Interviewer: How does a small helical binder grip a surface where greasy side chains lie among arginines and lysines?

Designer: It has to cover the hydrocarbon closely while leaving the charged groups either water or a polar partner. That is the problem posed by this site on archaeal uL13, a protein of the large ribosomal subunit. All structures and binding outcomes here are computed by a model rather than measured.

Interviewer: The target sequence is: MIIIDATDLIAGRLASWVAKLALEGETIRIVNAEKTVISGRRNSTIKEFVKRINRGNALAGPFHPKRADRILKRIIRGMIPYKKERGAKAFKRIKTYLGVPSELKDKAKTIKEFQLNNSNIQRYITLQDLSRQLGGRA

The starting binder, an 88-residue minibinder, is: SEEKLQKAIEEIKRRKARYRAEFEKYAAAYRRTGDEEILRKARKYFNAGVGLALEVALAYGDENSEEMQELIEELFELAFEMKRVLLQ

Computed backbone of the complex, before any changes:
Amino acid sequence: MIIIDATDLIAGRLASWVAKLALEGETIRIVNAEKTVISGRRNSTIKEFVKRINRGNALAGPFHPKRADRILKRIIRGMIPYKKERGAKAFKRIKTYLGVPSELKDKAKTIKEFQLNNSNIQRYITLQDLSRQLGGRA
Amino acid sequence: SEEKLQKAIEEIKRRKARYRAEFEKYAAAYRRTGDEEILRKARKYFNAGVGLALEVALAYGDENSEEMQELIEELFELAFEMKRVLLQ
Repeated sequence: MIIIDATDLIAGRLASWVAKLALEGETIRIVNAEKTVISGRRNSTIKEFVKRINRGNALAGPFHPKRADRILKRIIRGMIPYKKERGAKAFKRIKTYLGVPSELKDKAKTIKEFQLNNSNIQRYITLQDLSRQLGGRA
Repeated sequence: SEEKLQKAIEEIKRRKARYRAEFEKYAAAYRRTGDEEILRKARKYFNAGVGLALEVALAYGDENSEEMQELIEELFELAFEMKRVLLQ
């Protein structure tokens, strides 16, 4: 079992690495999912897309996750062939959490290579910020 | 790596093509029949298209690749097109 503190980790790099480990059979737990970061380059475009796609009541309801932990899990899902049995099993090995559950306290470790301060990203938001923009209570 | 990015692009394109094809099939069948179960299937693939667009934009939105950025735009446009069809 690998327990990861997602604080200030770049979502795409974390998700790719977690997807690989889960496909290899590892059990993954990700805490502080709301503190994961994404690049701000597409932030306004994503907000406009969500606004436009939800316009009109006929298709009401979230087509996308609003909670930060579910957003991170959805990004990971996009990197796993989850419609195949092997991918579905791998996806079930991954759990994401808001904050730190008591049973995982003091067990989570960071991944320095994926930290924001080891990258060239100058504009970023957290998944908590994105969740609030999408109407979630992150 | 560039190899991992190209494989991701190819997989995303396959998912895009599958969702478009399935959506068009069920949307056309609904227009012929008025069958609400067929409409539900078309809506399923619309929801899948929206989900794919968001997942890729979140994961690859800062990727320094013209092909990936064009693909993200294509995914947004597919979702808008599907919505227009469902609202007819």

How do they meet?

Designer: Mainly through the binder's second and third helices, which cover the target's Ile46, Phe49, Ile53, Leu59 and Phe63, with its Arg42 and Arg74 alongside. This design is our first reference. Each mutant is built on the reference and replaces it only if predicted binding improves.

Interviewer: What happens with Arg43→Glu/Ile72→Leu/Leu86→Ala in the binder?

Designer: Predicted binding is weaker. Arg43 and Leu86 both rest against the target's Leu59, and Ile72 against its Arg42, whereas none of the replacements keeps a steady contact. The shorter side chains at 43 and 86 probably leave that leucine less covered.

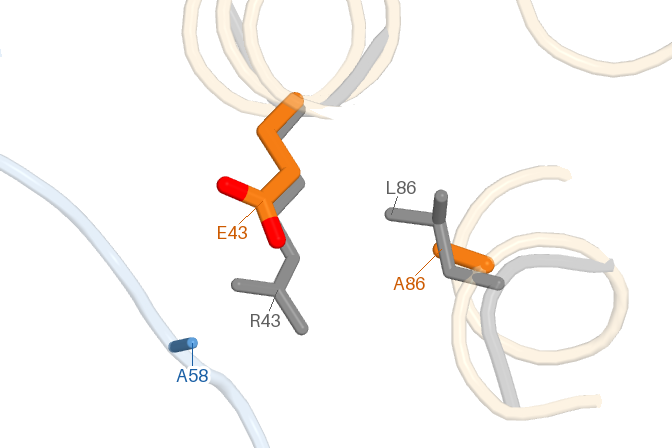
Arg43→Glu and Leu86→Ala near the target's Ala58, with the old binder laid onto the new pose, old side chains gray, new ones orange and target residues blue. In every panel, a dashed line is a polar contact in that particular model; the discussion ignores those that don't recur across predictions.

Interviewer: And Arg43→Trp/Asn47→Tyr/Leu58→Phe?

Designer: Computed binding goes down sharply, and the model cannot place the binder confidently. In the reference, Arg43 and Asn47 touch the target's Leu59 and Phe63, while Leu58 nestles among its Ile46, Ile75 and Leu130. Three rigid aromatic side chains may be too much to accommodate.

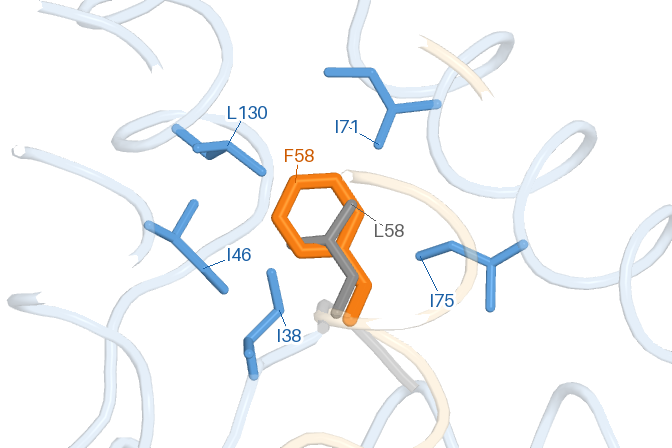
Leu58→Phe with the target's Ile38, Ile46, Ile71, Ile75 and Leu130.

Interviewer: What about Ala57→Leu/Phe76→Met/Phe80→Tyr?

Designer: Predicted binding is stronger, so this becomes the reference. Ala57 reaches only the target's Ile46, but leucine also covers its Thr45 and Phe49. Met76 and Tyr80 keep their predecessors' partners, including that same Phe49. Flexible methionine may make room for the larger leucine, though no edit can be credited alone.

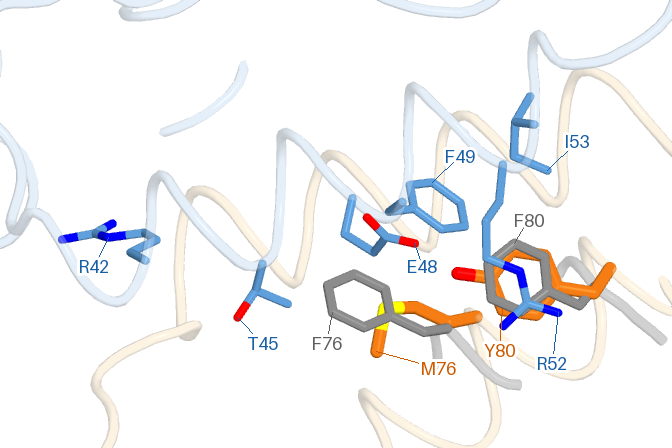
Phe80→Tyr and Phe76→Met with the target's Thr45, Phe49, Arg52 and Ile53.

Interviewer: How does Lys4→Arg/Arg15→Met/Leu57→Tyr fare?

Designer: It is expected to reduce affinity greatly. Tyr57 hydrogen-bonds to the target's Thr45 but leaves its Phe49, and Met15 gives up a hydrogen bond to its Tyr82. Arg4 newly touches the target's Lys20. The new contacts apparently fail to repay the losses.

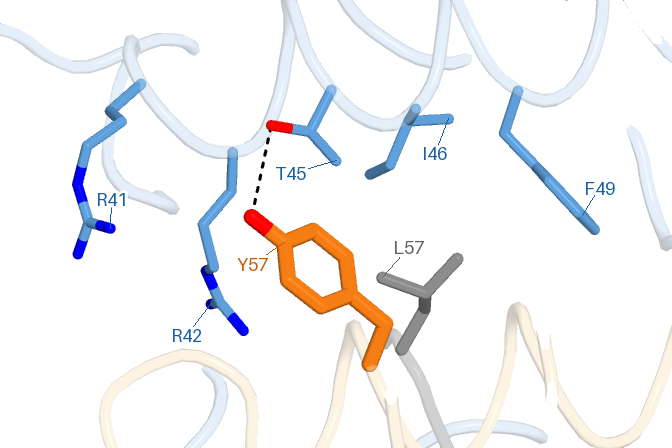
Leu57→Tyr with the target's Arg42, Thr45, Ile46 and Phe49.

Interviewer: Take Phe46→Met/Leu54→Ile/Glu55→Leu/Leu87→Tyr.

Designer: Predicted binding is much weaker. Phe46 spans the target's Ile53, Leu59 and Phe63, where methionine finds no lasting hold, and Leu55 cannot form glutamate's salt bridge to its Arg77. Those losses probably outweigh Ile54's added contact with the target's Val50. Tyr87 only grazes the surface.

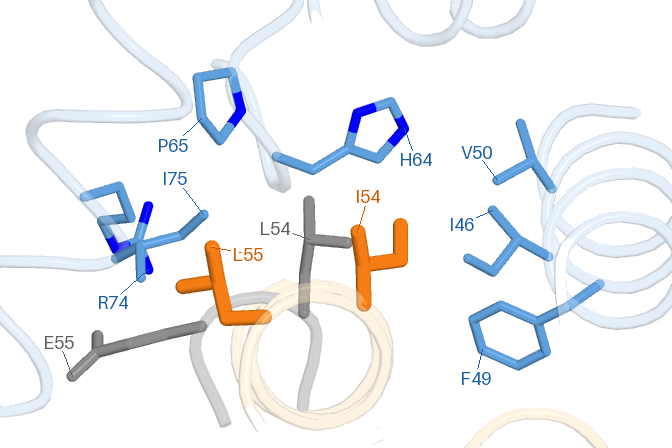
Leu54→Ile and Glu55→Leu with the target's Phe49, Val50, His64 and Arg74.

Interviewer: What of Val50→Ser/Ala59→Tyr/Met76→Tyr/Lys83→Glu?

Designer: Computed binding drops steeply, with no reliable pose to inspect. In the reference, Lys83 donates hydrogen bonds to the backbone of the target's Arg52, Ile53 and Arg55, which glutamate cannot do. Serine also brings polarity to a greasy spot, and the tyrosines add bulk, so several causes are plausible.

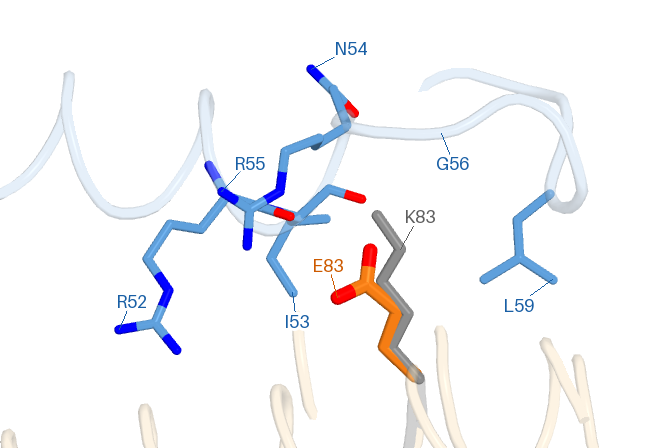
Lys83→Glu, laid onto the earlier design's pose, with the target's Arg52, Ile53 and Arg55.

Interviewer: And Glu11→Ile/Arg43→Lys/Met76→Phe?

Designer: Predicted binding is far weaker. Ile11 loses only a glancing contact, Lys43 lies against the target's Leu59, and Phe76 keeps methionine's partners. However, the binder's Leu57 leaves the target's Phe49, and its Leu58 leaves the target's Arg74. The restored ring may disturb the neighbouring helix.

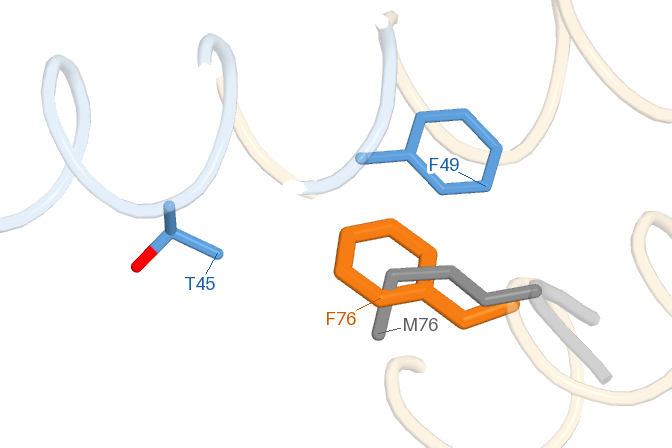
Met76→Phe with the target's Thr45 and Phe49.

Interviewer: How about Ala53→Arg/Gly61→Trp/Tyr80→Ile?

Designer: Computed binding goes down a long way, and the binder's placement becomes uncertain. Ala53 and Tyr80 both sit against the target's Phe49, so the edits probably crowd that ring with a charge while removing aromatic cover. Tryptophan may also strain the binder's loop, where glycine only brushes the target's Arg42.

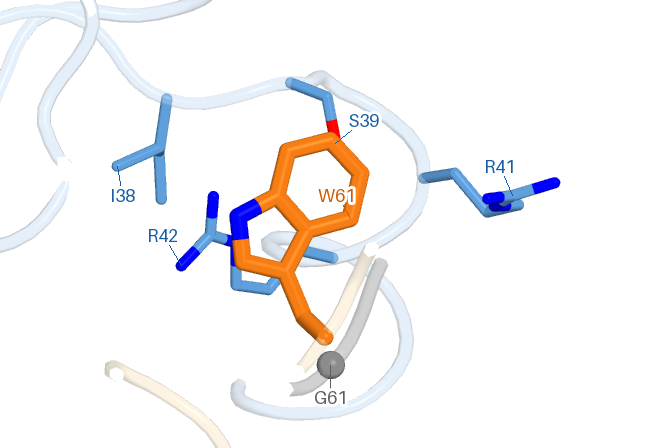
Gly61→Trp, laid onto the earlier design's pose, with the target's Ser39, Arg41 and Arg42.

Interviewer: What does Arg15→Ala/Phe46→Ala/Leu58→Met/Asp62→Ser do?

Designer: It is expected to reduce affinity. Both alanines lose touch with the target, and Ser62 lacks aspartate's hydrogen bond to the target's Ser39 and salt bridge to its Arg42. Met58 still finds hydrophobic partners, but the binder shifts, perhaps because it has lost anchors at both ends of the second helix.

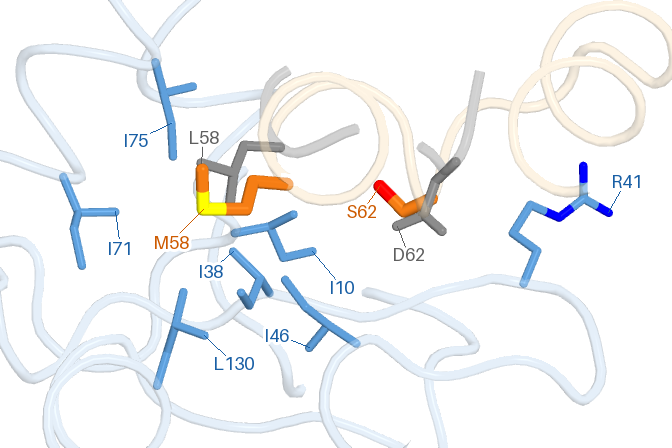
Leu58→Met and Asp62→Ser with the target's Ile38, Arg41, Ile71, Ile75 and Leu130.

Interviewer: And Arg15→Lys/Leu54→Glu/Leu87→Phe?

Designer: Predicted binding is weaker. Glu54 gains a salt bridge to the target's Arg74 and Phe87 reaches its Leu59, while Lys15 loses the bond to its Tyr82. Glutamate still lies against the target's Phe49, and stripping water from a charge there may cost more than the bridge returns.

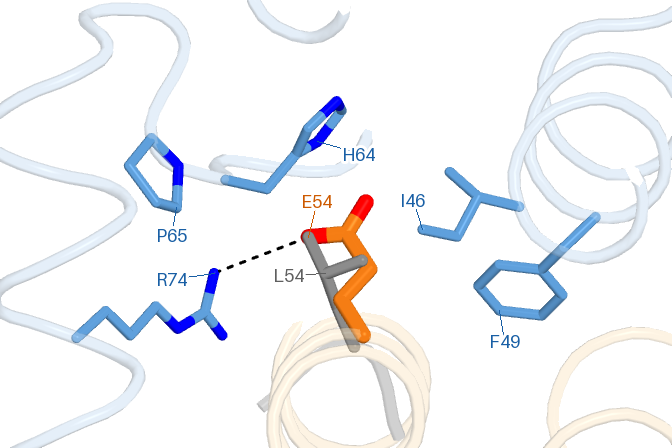
Leu54→Glu with the target's Phe49, His64 and Arg74.

Interviewer: What comes of Arg14→Asp/Met76→Phe/Tyr80→Phe/Leu87→Asp?

Designer: Computed binding falls heavily. Neither aspartate steadily touches the target, and both phenylalanines keep the existing partners. As in the previous Phe76 mutant, the binder's Leu57 slips off the target's Phe49. That suggests Leu57 and Met76 work as a pair, though other edits cloud both comparisons.

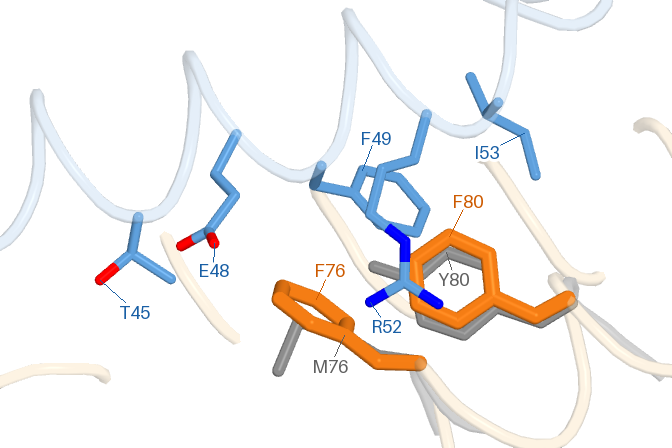
Tyr80→Phe and Met76→Phe with the target's Thr45, Phe49, Arg52 and Ile53.

Interviewer: Consider Asn47→Ser/Val50→Ala/Gly51→Ser/Leu54→Phe.

Designer: This is expected to enhance affinity, and it takes over as the reference. Leu54 touches the target's Phe49 and His64, whereas phenylalanine spreads across its Val50, Phe63, His64, Pro65 and Leu134. Ser51 hydrogen-bonds to the target's Arg74 and Phe63 backbone. The binder's Ser47 and Ala50 touch less than before, but shrinking them may let the ring settle in.

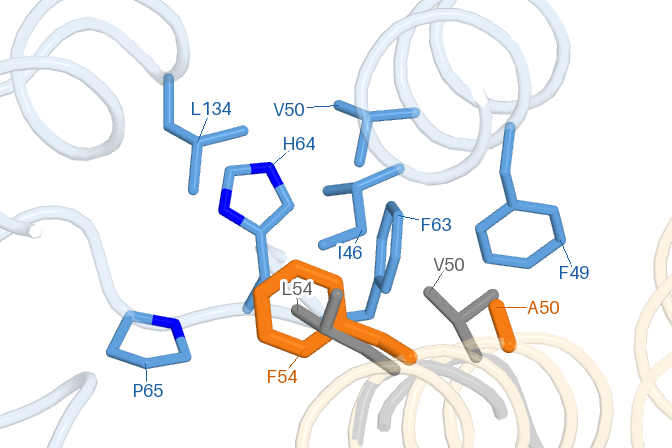
Leu54→Phe and Val50→Ala with the target's Val50, Phe63, His64, Pro65 and Leu134.

Interviewer: And Phe46→Glu/Ser51→Phe/Met76→Asn/Leu86→Trp?

Designer: Predicted binding is much weaker, and no trustworthy pose emerges. Glu46 and Asn76 put polar groups where the reference covers the target's Ile53 and Phe49. Phe51 cannot make serine's hydrogen bonds, and Trp86 adds bulk by the target's Leu59. Any of these could contribute.

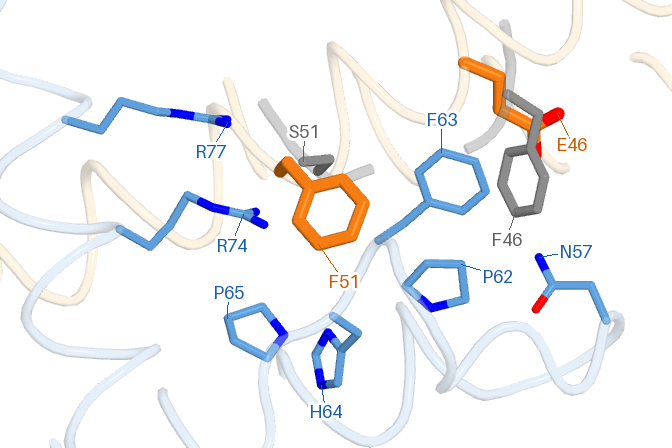
Ser51→Phe and Phe46→Glu with the target's Asn57, Phe63, His64 and Arg74.

Interviewer: What about Lys7→Gly/Ala17→Lys/Ala59→Val?

Designer: Computed binding goes up, making this the reference. Ala59 touches the target's Gly78 and Met79, while valine reaches its Ile75 and Met79. The binder's Leu57 also regains the target's Phe49, a contact missing from the previous reference. Valine's extra hydrocarbon is the likeliest cause, although Gly7 and Lys17, which make no steady contact, could act indirectly.

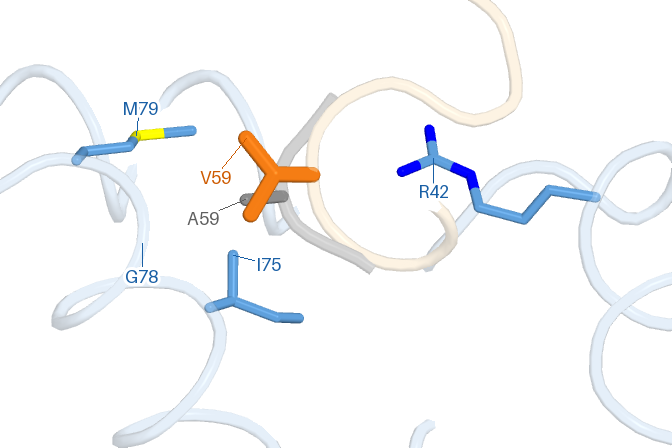
Ala59→Val with the target's Ile75, Gly78 and Met79.

Interviewer: How does Ser47→Asn/Phe54→Trp/Leu57→Phe compare?

Designer: It is expected to reduce affinity substantially. Asn47 meets the target's Phe63, but Trp54 trades its Ile46, Val50 and Leu134 for Ile71 and Arg74. Phe57, like tyrosine earlier, touches the target's Arg42 instead of its Phe49. Both positions seem to have a size limit.

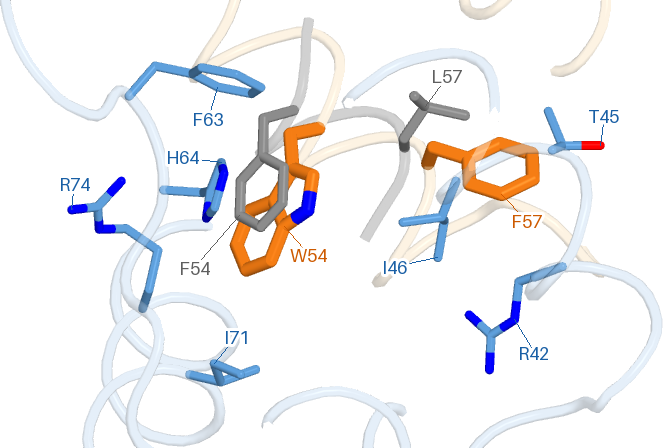
Phe54→Trp and Leu57→Phe with the target's Arg42, Ile46, Phe63, Ile71 and Arg74.

Interviewer: And Arg43→Met/Ala50→Ile/Leu86→Phe?

Designer: Computed binding goes down markedly. Met43 loses arginine's hydrogen bond to the backbone of the target's Leu59, though Phe86 still touches that residue. Ile50 reaches the target's Ile53, but the binder's Phe46 and Phe54 each lose partners, as if isoleucine displaces the rings on either side.

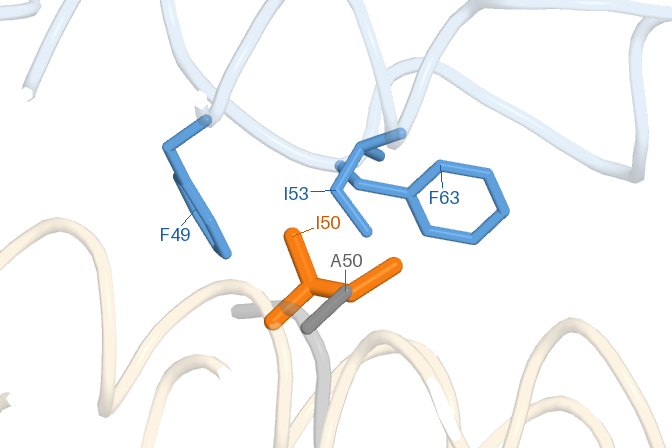
Ala50→Ile with the target's Phe49, Ile53 and Phe63.

Interviewer: What happens with Ala50→Leu/Val59→Arg/Gly61→Asp?

Designer: Predicted binding is far weaker. Leu50 also reaches the target's Ile53, and again the binder's Phe46 and Phe54 lose partners, which supports the crowding idea. Arg59 gives up the target's Ile75. Asp61 adds a hydrogen bond to the backbone of the target's Ser39, apparently too little to compensate.

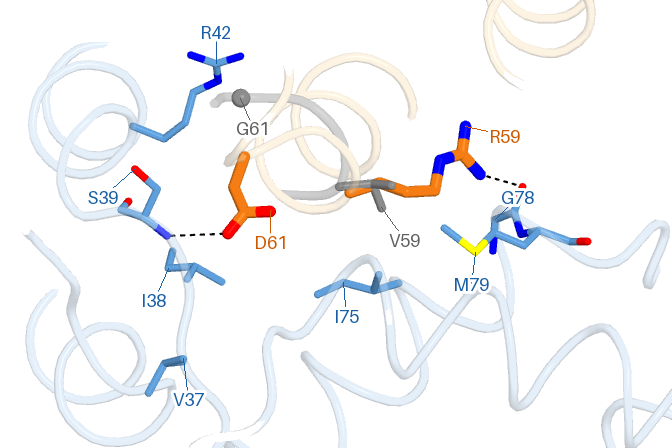
Gly61→Asp and Val59→Arg, with the old binder laid onto the new pose, beside the target's Ser39, Ile75 and Met79.

Interviewer: And Leu58→Met/Asp62→Gln/Leu86→Glu?

Designer: Computed binding declines steeply. Met58 retains only the target's Ile75, Gln62 loses aspartate's bonds to its Ser39 and Arg42, and Glu86 lets go of its Leu59. The binder shifts, as it does in the other mutant altering both 58 and 62, so these residues may help hold it in register.

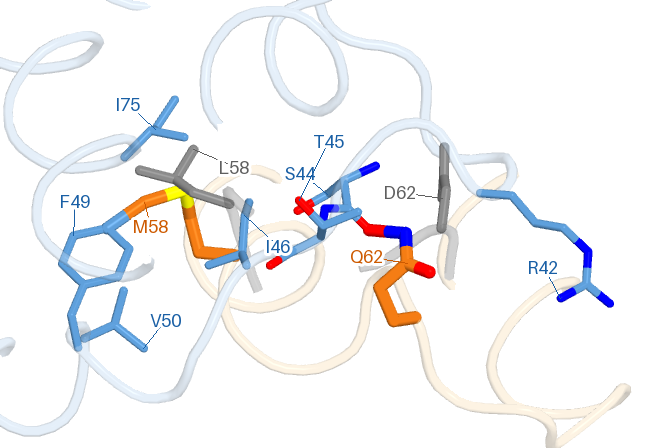
Leu58→Met and Asp62→Gln with the target's Arg42, Ile46 and Ile75.

Interviewer: What about Ala28→Glu/Phe46→Tyr/Glu55→Asp/Tyr80→Asp?

Designer: Predicted binding is much weaker. Asp55 forms salt bridges with the target's Arg74 and Arg77, and Glu28 makes no steady contact. Tyr46 and Asp80, however, only skim the target's Ile53, and Asp80 abandons its Phe49. Extra negative charge seems a poor substitute for that hydrophobic cover.

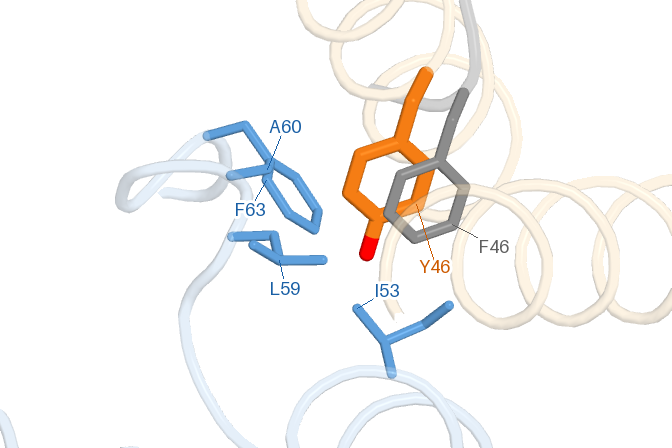
Phe46→Tyr with the target's Ile53, Leu59 and Phe63.

Interviewer: Which design comes out best overall?

Designer: The reference reached with Lys7→Gly/Ala17→Lys/Ala59→Val, which also carries Ala57→Leu/Phe76→Met/Phe80→Tyr and Asn47→Ser/Val50→Ala/Gly51→Ser/Leu54→Phe. Its predicted binding is far stronger than the starting binder's, and the modelled interface is confident.

Its sequence is: SEEKLQGAIEEIKRRKKRYRAEFEKYAAAYRRTGDEEILRKARKYFSAGASLAFEVLLVYGDENSEEMQELIEELMELAYEMKRVLLQ

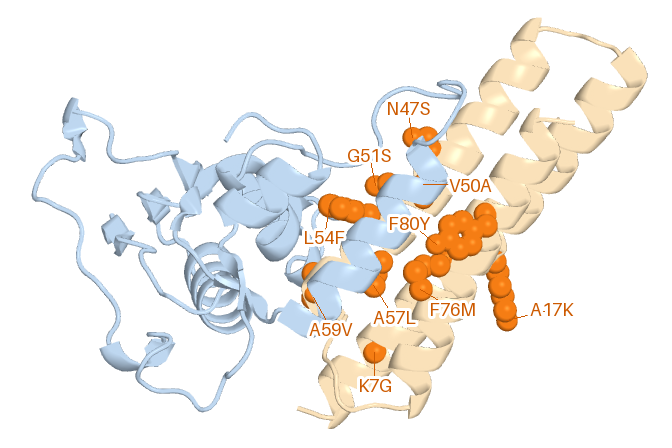
The whole final complex, with the target pale blue, the binder pale orange and side chains that differ from the start as orange spheres.

Interviewer: So what does this target want from a binder?

Designer: The predictions favor closely fitted hydrophobic cover. On the binder, that means phenylalanine at 54 beside small residues at 50 and 51, and Leu57, Met76 and Tyr80 around the target's Phe49. The binder's Leu58 and Val59 cover the target's Ile75, and its Phe46 and Leu86 cover the target's Leu59.

Polar groups are favored where they have specific partners: the binder's Asp62 with the target's Ser39 and Arg42, its Glu55 with the target's Arg77, and its Arg43 and Lys83 with the target's backbone.

The predictions disfavor aromatics at binder position 57, tryptophan at 54, larger residues at 50 once Phe54 is present, and acids in place of hydrophobic contacts, even on this arginine-rich surface. Because every mutant combines several edits, these preferences remain inferences.